The target is a bacterial bleomycin resistance protein, and the binder is an antibody Fv made of heavy-chain and light-chain variable domains.

Target sequence: MTKITFNHVIPQFRIFDVDKAKEFYLKFLGFELKWEYRSDEAGPVYMEVSKADFSIHLTENHGDCCPGSSVFIWMNGIDNYYQEISCRDYPFMNPQIEDASWGARLMIVIDPFGNKIMFNESTDK

Starting design: VH: QVQLQQSGPELVRPGVSVKISCKGSGYNIKYSPMHWVKQSHAESLEWIGVINSFNDKTNYNQKFKDKATMTVDISSSTAYLELARLTSEDSAIYYCARGSVWTNVLAYWGQGTLVTVSS VL: DIVMTQTPKFLLVSAGDKVTITCKASQSVYLVLTWYQQKPGQSPKLLIYYVFNRYAGVPDRFTGSGYGTDFTFTISTVQAEDLAVYFCQQGFYRPLTFGGGTKVEIK

The two are predicted to dock like this:
């Protein structure tokens, strides 16, 4: 009898401009483009970007998801990541870390389309 | 609670420099970039720039690149704006402002520092 | 630089009137559009961020809408305490830029 396992979760974010998405996720956040797919020449793009163990699918398909989605992620090394992205010459954001009431240090990034990533590092020992 | 307390009014002659202070309390200045904004008239707000306290990285509005110098002293939780070679066009109220975790939103403002350049 | 064109420049209204202020960006700033209120003798105060999100303590009569280049700020039922200059601000491109302001007076 095979035990049920759920191995990996990949959020899908709605995008409206591939070049602006690449500036944000690749140049600013430092994600890698893993693959890019277009079903026909004029069709919408679907792509995977990732950093470490965190992957995101970015989609121009109107039926895949709604714009303005949000992801809450637990992470380690938030100070190092803050330093990494704060050193980039990106005109769209100046990131900030704040203490959150749920026992985390919080950094929020928001892409051009309103999608959010809430990076949380637990303050628990 | 977050508070930004600025230094008092300055009355100066043309050609001199002035240094405005902005002391932050109720938060960790190290991880919160500080913005500066100029208000020349009731309807005129201009962004001067932002300084990242973590690494002293600055981003200036090109208009102010040769006029303004932003610095921060983490140990005193104080940000500074120095304005050089003042002219009458520099007479204005200068604000410090702290962002929020939400995109370039200036959630907290100092009370403003009036700079008057008299001929 | 992104030019934020704010209209009208001046409104004289009666208490209870609806106030509508428009802000147009010279190119898309997506959702990164903020509204501030500046009462006489005071610093600007954050009202609305991200187009339509009211900051803590901001009354329901203040609303915002829009996306991209065209943004609208509304006071549904203006009150005497709403006498102020209102500014839009885009935060997507460097440098950050403000609209020219709308002075709202109550007769």

The site spans a target helix bearing Asp79, Tyr82 and Gln83, a loop from Asp89 to Ile97, strand residues Glu98, Ile108 and Ile110, and a loop containing Pro112. Numbering is sequential along each chain rather than following an antibody scheme. All structures and outcomes here are computed, not measured, and real binding may differ.

## Trial 1

Q: Heavy-chain Ser32 rests on target Gln96, while light-chain Arg94 hydrogen-bonds to the backbone of target Tyr90 and lies against Pro91. Are heavy-chain Ser32Pro and light-chain Arg94Lys together likely to harm binding?

A: Yes, they are predicted to be harmful, and the starting design remains the running best. The variant cannot be placed reliably. Proline may strain CDR-H1, or lysine may miss arginine's hydrogen bond, but the effects cannot be separated.

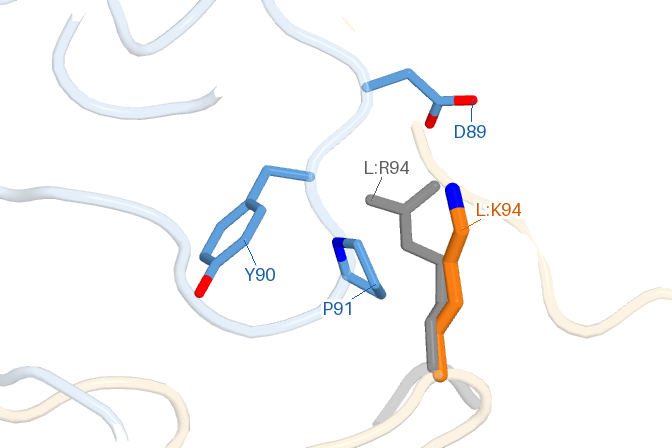
Light-chain Arg94Lys, laid onto the earlier design's pose, is shown near target Asp89, Tyr90 and Pro91, with the old side chain gray, the new one orange and target residues blue. Here and below, any dashes link polar atoms that lie close in one sampled model; the text counts only contacts that most of the models share.

## Trial 2

Q: Light-chain Tyr93, in CDR-L3, leans on target Phe92. What does Tyr93His do to binding?

A: Nothing notable; predicted binding holds steady, and the swap is not kept. The pose is uncertain, so this only hints that a smaller ring is tolerated.

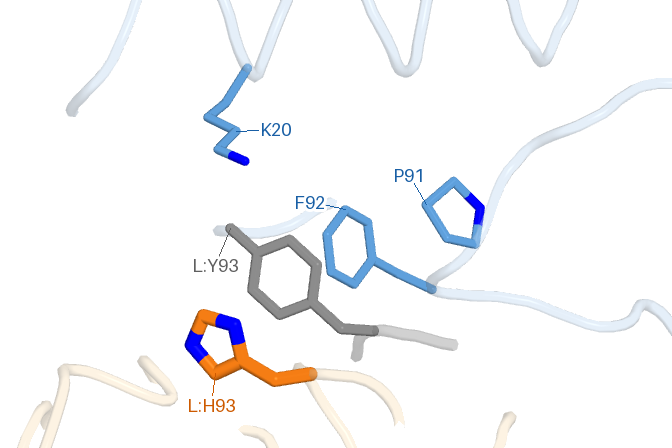
Light-chain Tyr93His is shown with target Lys20, Pro91 and Phe92.

## Trial 3

Q: Heavy-chain Lys57, in CDR-H2, hydrogen-bonds to the backbone of target Cys87 and Arg88. Is binding gained or reduced with Lys57Leu?

A: Gained, in the prediction, and this becomes the running best. Leucine settles against target Cys87, although some packing on target Gln96 and Phe92 is lost elsewhere. A nonpolar side chain may suit this spot better than a flexible, charged one.

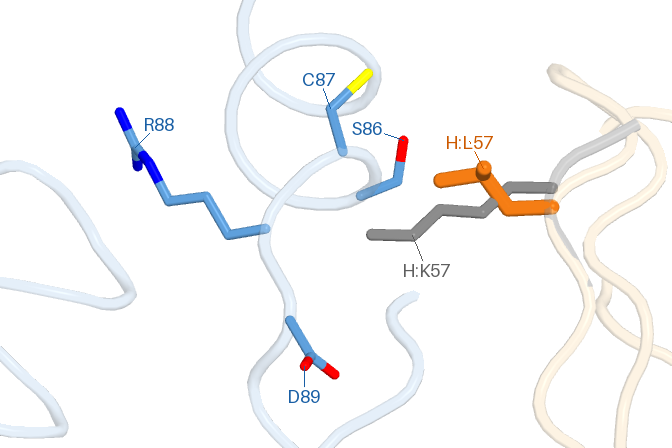
Heavy-chain Lys57Leu is shown with target Ser86, Cys87, Arg88 and Asp89.

## Trial 4

Q: Light-chain Tyr93 now only grazes target Lys20 and Pro91, while light-chain Arg94 forms a salt bridge with target Asp89 and touches Pro91. How do Tyr93Gly and Arg94Trp together affect complex formation?

A: Complex formation is predicted to be disfavoured, so both are dropped. Tryptophan lies against target Pro91 and Asn94, and glycine just brushes Pro91. The lost salt bridge is a plausible cause, though glycine could also loosen the loop.

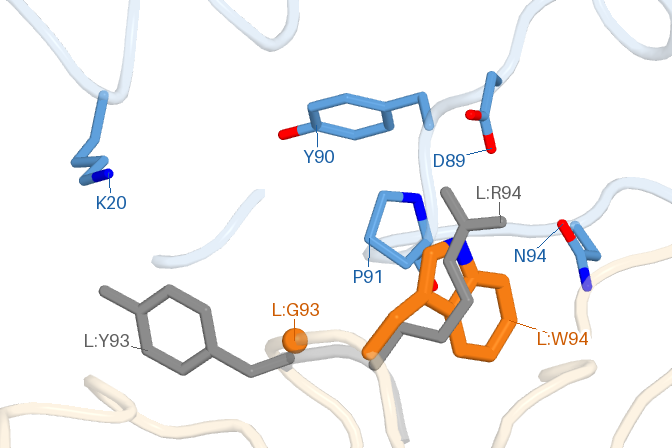
Light-chain Tyr93Gly and Arg94Trp are shown with target Lys20, Asp89, Pro91 and Asn94.

## Trial 5

Q: Heavy-chain Phe54, in CDR-H2, sits against Tyr82 and Gln83 on the target helix. Good or bad for binding: Phe54Gln?

A: Very bad, the model predicts, and phenylalanine stays. No dependable pose emerges. Polar, flexible glutamine probably cannot replace the flat hydrophobic face that the ring offers the helix.

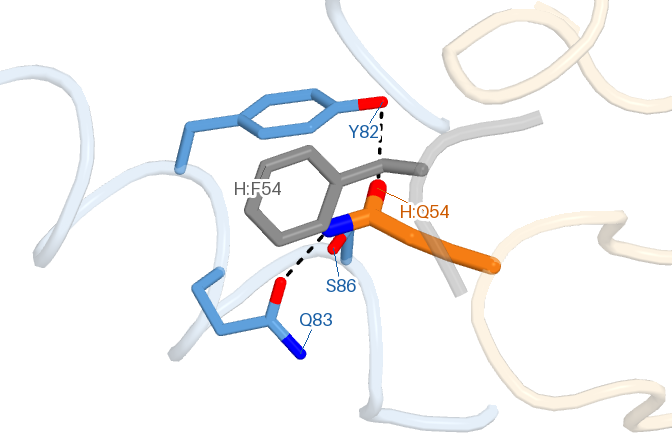
Heavy-chain Phe54Gln is shown with target Tyr82, Gln83 and Ser86.

## Trial 6

Q: Light-chain Tyr50, in CDR-L2, contacts target Phe92 and Ile110. Does the Tyr50Phe variant show enhanced affinity over the running best?

A: No, predicted affinity is diminished, and the swap is dropped. Only the hydroxyl is removed, which suggests that it matters, but the pose is too uncertain to show why.

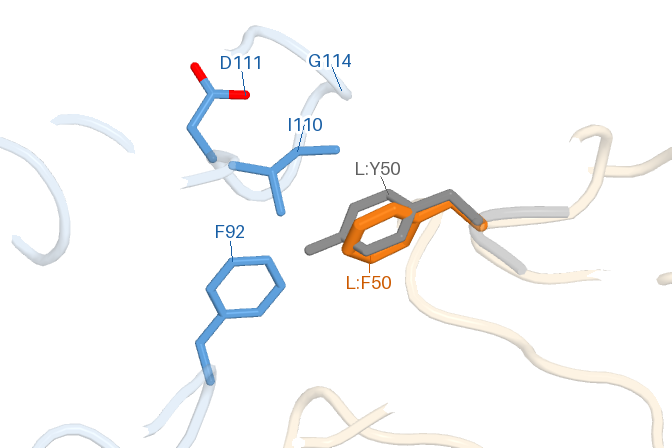
Light-chain Tyr50Phe is shown with target Phe92, Ile110, Asp111 and Gly114.

## Trial 7

Q: Heavy-chain Leu106, in CDR-H3, makes no lasting contact with the target. Is Leu106Phe likely to harm binding?

A: No, it is predicted to be neutral and is not kept. Phenylalanine also stays clear of the target, which probably explains the indifference. Heavy-chain Tyr31 stops packing against target Asp79, at no evident cost.

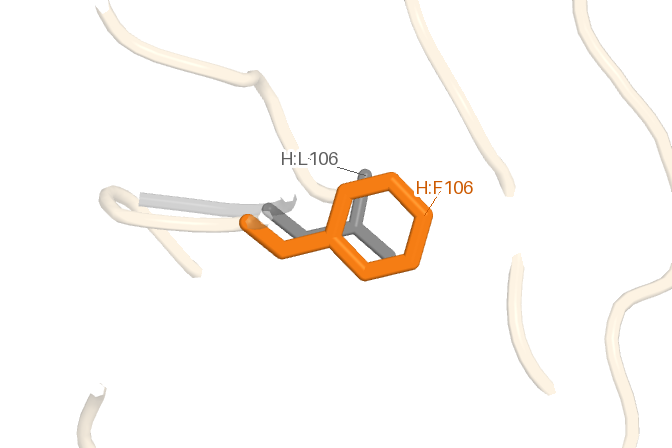
Heavy-chain Leu106Phe is shown, with no target residue close enough to draw.

## Trial 8

Q: Heavy-chain Val101, in CDR-H3, rests on target strand residues Glu98 and Ile108. What does Val101Asn do to binding?

A: It weakens predicted binding, so valine stays. Asparagine still touches target Ile108 and hydrogen-bonds to its backbone and to Glu98. Elsewhere, heavy-chain Thr103 meets target Phe92, but hydrogen bonds to target Gln96 and the Phe92 backbone disappear. The new bonds may not repay the cost of pulling an amide out of water.

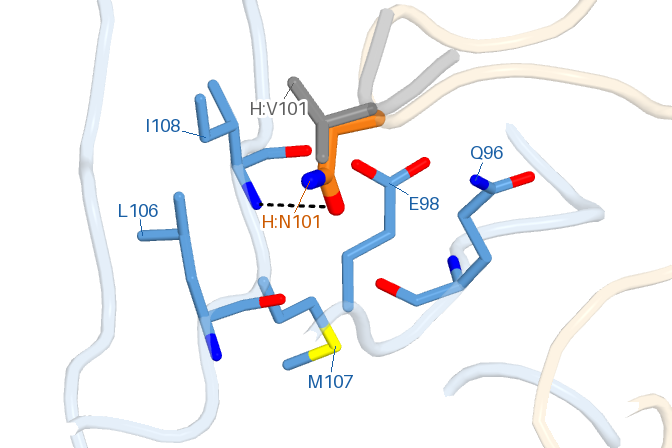
Heavy-chain Val101Asn is shown with target Gln96, Glu98, Leu106 and Ile108.

## Trial 9

Q: Light-chain Tyr30, in CDR-L1, hydrogen-bonds to target Asp17 and lies against Asp17, Lys20, Pro112 and Phe113. Is binding gained or reduced with Tyr30Ala?

A: Sharply reduced, in the prediction, and the swap is dropped. The model finds no trustworthy placement. Alanine has neither ring nor hydroxyl, so it probably leaves this whole patch uncovered.

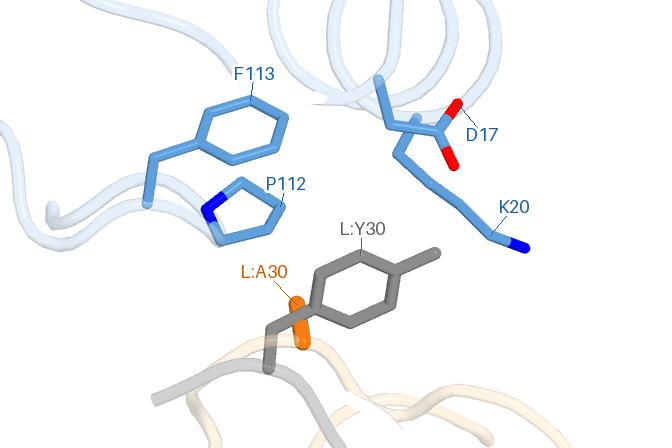
Light-chain Tyr30Ala is shown with target Asp17, Lys20, Pro112 and Phe113.

## Trial 10

Q: Light-chain Leu31, also in CDR-L1, touches target Phe113. How does Leu31Met affect complex formation?

A: Complex formation is predicted to be favoured, giving a new running best. Methionine contacts target Pro112 as well as Phe113, and its backbone hydrogen-bonds to that of Pro112. Light-chain Tyr50 gains a hydrogen bond to the target Ile110 backbone, and heavy-chain Pro33 regains contact with target Gln96. The unbranched side chain may let the loops nestle closer.

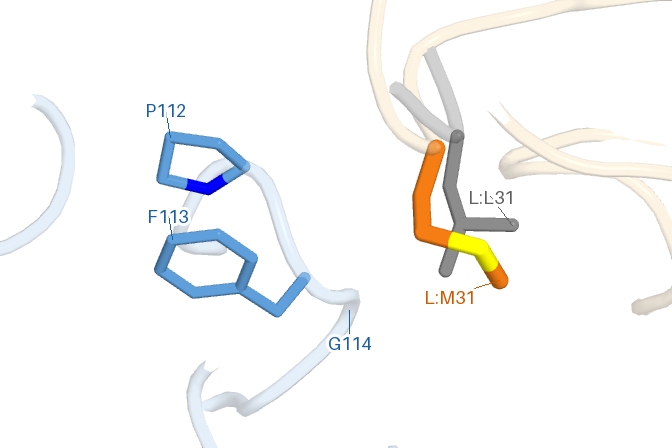
Light-chain Leu31Met is shown with target Pro112, Phe113 and Gly114.

## Trial 11

Q: Light-chain Tyr49, a framework residue, just brushes target Lys116. Good or bad for binding: Tyr49Phe?

A: Bad, by prediction, so tyrosine stays. Phenylalanine makes no stable target contact. Light-chain Met31 also loses its hold on target Pro112, and light-chain Tyr50 loses its bond to the target Ile110 backbone. The Tyr49 hydroxyl may help position the nearby loops.

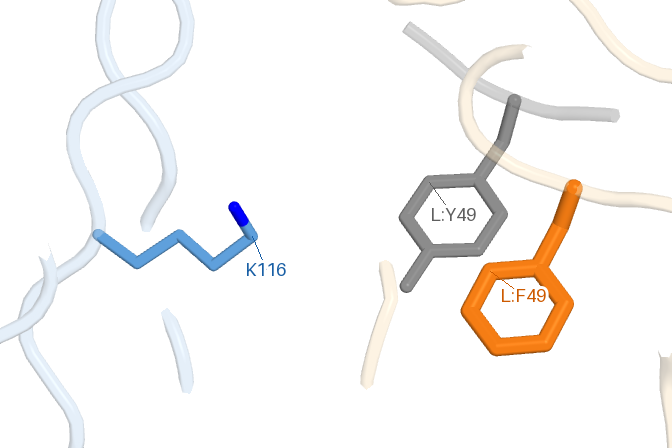
Light-chain Tyr49Phe is shown with target Lys116.

## Trial 12

Q: Light-chain Leu96, in CDR-L3, has no consistent contact with the target. Does the Leu96Tyr variant show enhanced affinity over the running best?

A: Yes, predicted affinity is greatly enhanced, and this becomes the running best. Tyrosine lies against target Pro91 and Phe92 and hydrogen-bonds to the Pro91 backbone and to Asn94. CDR-H3 trades contacts with target Asn94, Pro95 and Ile110 for new ones with Gln96, Trp102 and Met107. The longer side chain probably fills a gap while supplying the target loop with a polar partner.

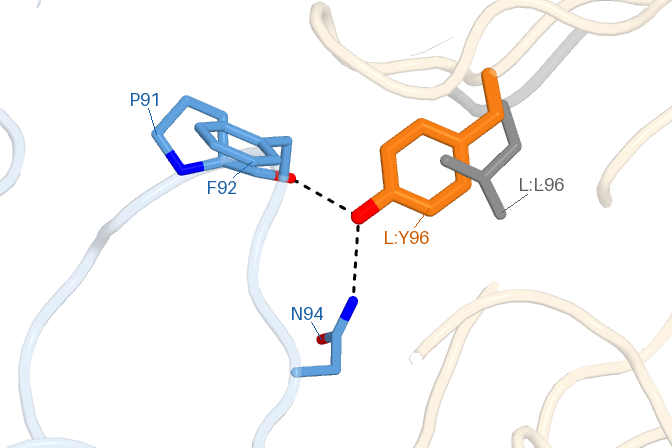
Light-chain Leu96Tyr is shown with target Pro91, Phe92 and Asn94.

## Trial 13

Q: Heavy-chain Gly99, in CDR-H3, grazes target Gln96, while light-chain Phe92 contacts target Lys20, Phe92 and Pro112. Are heavy-chain Gly99Ile and light-chain Phe92Ile together likely to harm binding?

A: No, they are predicted to be beneficial, and both join the running best. Heavy-chain Ile99 covers target Met93, Pro95 and Gln96, and its backbone hydrogen-bonds to Gln96. Light-chain Ile92 keeps target Phe92 and Pro112 but lets go of Lys20. Heavy-chain His35 and Asn52 reach target Met93 and Ser86, respectively, while heavy-chain Ser100 and Val101 lose backbone hydrogen bonds. Filling the space beside glycine may help, but neither swap is tested alone.

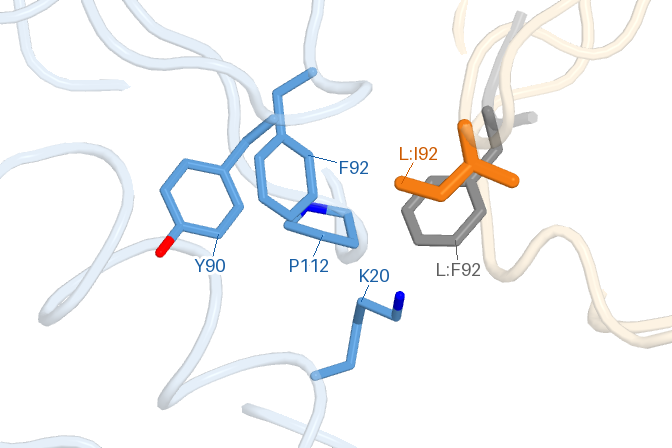
Light-chain Phe92Ile is shown with target Lys20, Tyr90, Phe92 and Pro112.

## Trial 14

Q: Heavy-chain Tyr31, in CDR-H1, lies against target Asp79, Tyr82 and Ile97, hydrogen-bonding to Asp79 and, backbone to backbone, to Ile97. What does Tyr31Trp do to binding?

A: Nothing notable is predicted, and tyrosine stays. Tryptophan keeps the packing and the Ile97 bond. Its backbone gains a hydrogen bond to target Tyr82, while the bonds to target Asp79 and from heavy-chain Asn52 to target Ser86 are lost. Either large ring seems to cover the patch.

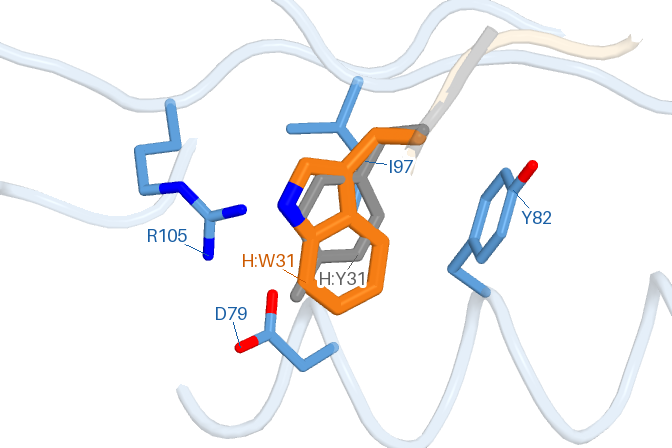
Heavy-chain Tyr31Trp is shown with target Asp79, Tyr82, Ile97 and Arg105.

## Trial 15

Q: Heavy-chain Val101 now touches target Gln96, Glu98, Leu106 and Ile108. Is binding gained or reduced with Val101Ile?

A: Neither; predicted binding is about the same, and the swap is not kept. Isoleucine meets the same residues, though heavy-chain Ile99 slips off target Met93. The extra carbon appears to fit without adding much.

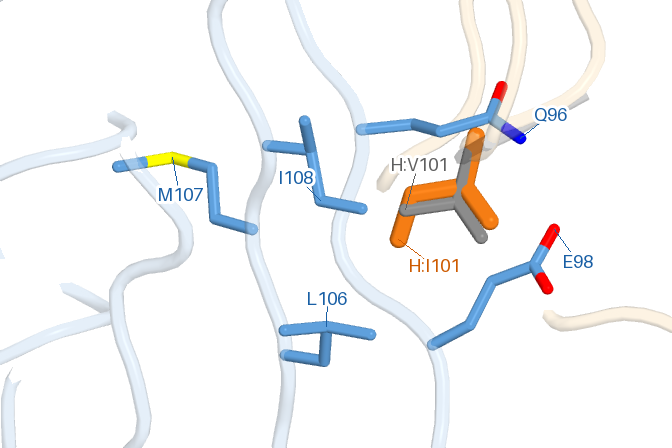
Heavy-chain Val101Ile is shown with target Gln96, Glu98, Leu106 and Ile108.

## Trial 16

Q: Heavy-chain Val101 still rests on target Gln96, Glu98, Leu106 and Ile108. How does Val101Phe affect complex formation?

A: Complex formation is predicted to be disfavoured, so valine stays. The ring keeps the same partners, but heavy-chain Trp102 leaves target Leu106 and gains a backbone hydrogen bond to target Lys116. The added bulk may displace this neighbour. Alongside asparagine and isoleucine, this suggests a spot for a compact, nonpolar side chain.

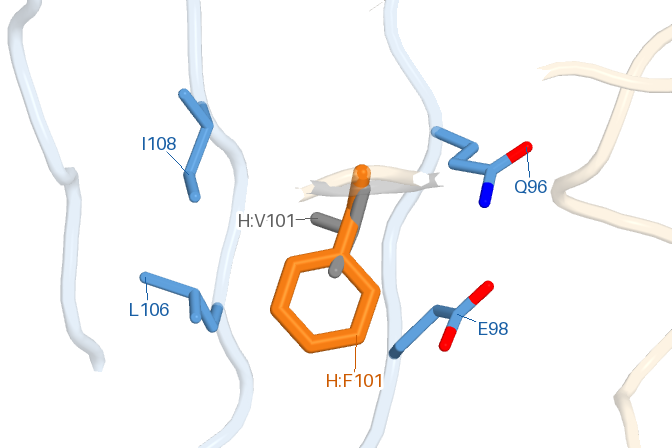
Heavy-chain Val101Phe is shown with target Gln96, Glu98, Leu106 and Ile108.

## What the predictions favour

The overall best comes from trial 13 and carries heavy-chain Lys57Leu and Gly99Ile with light-chain Leu31Met, Phe92Ile and Leu96Tyr. It is predicted to bind far better than the starting design, and its interface is modelled with confidence.

Final design: VH: QVQLQQSGPELVRPGVSVKISCKGSGYNIKYSPMHWVKQSHAESLEWIGVINSFNDLTNYNQKFKDKATMTVDISSSTAYLELARLTSEDSAIYYCARISVWTNVLAYWGQGTLVTVSS VL: DIVMTQTPKFLLVSAGDKVTITCKASQSVYMVLTWYQQKPGQSPKLLIYYVFNRYAGVPDRFTGSGYGTDFTFTISTVQAEDLAVYFCQQGIYRPYTFGGGTKVEIK

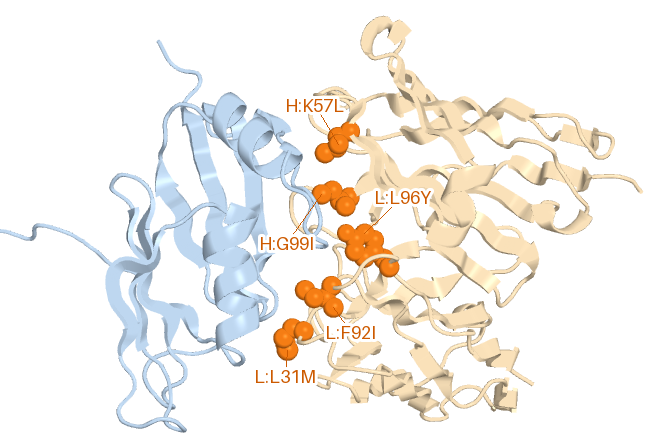
The whole final complex is shown with the target pale blue, the binder pale orange and side chains that differ from the start as orange spheres.

On the target helix, the predictions favour aromatic rings: phenylalanine at heavy-chain 54, and tyrosine or tryptophan at heavy-chain 31. Leucine is preferred to lysine at heavy-chain 57, although its contact with target Cys87 is not evident in the final complex.

Along the target loop from Asp89 to Ile97, they favour tyrosine at light-chain 96, which ends up bonded to the Pro91 backbone and resting on Met93. Isoleucines at heavy-chain 99 and light-chain 92 are supported as a pair. Arginine at light-chain 94 pairs with target Asp89 and seems worth keeping, though it is never changed alone.

Over target Leu106 and Ile108, they favour valine or isoleucine at heavy-chain 101, beside the untested heavy-chain Trp102. Around target Asp17, Ile110, Pro112 and Phe113, they favour methionine at light-chain 31 and tyrosines at light-chain 30, 49 and 50.

The predictions argue against removing the rings at heavy-chain 54 and light-chain 30, stripping the hydroxyls from light-chain 49 and 50, or placing an amide or a bulky ring at heavy-chain 101.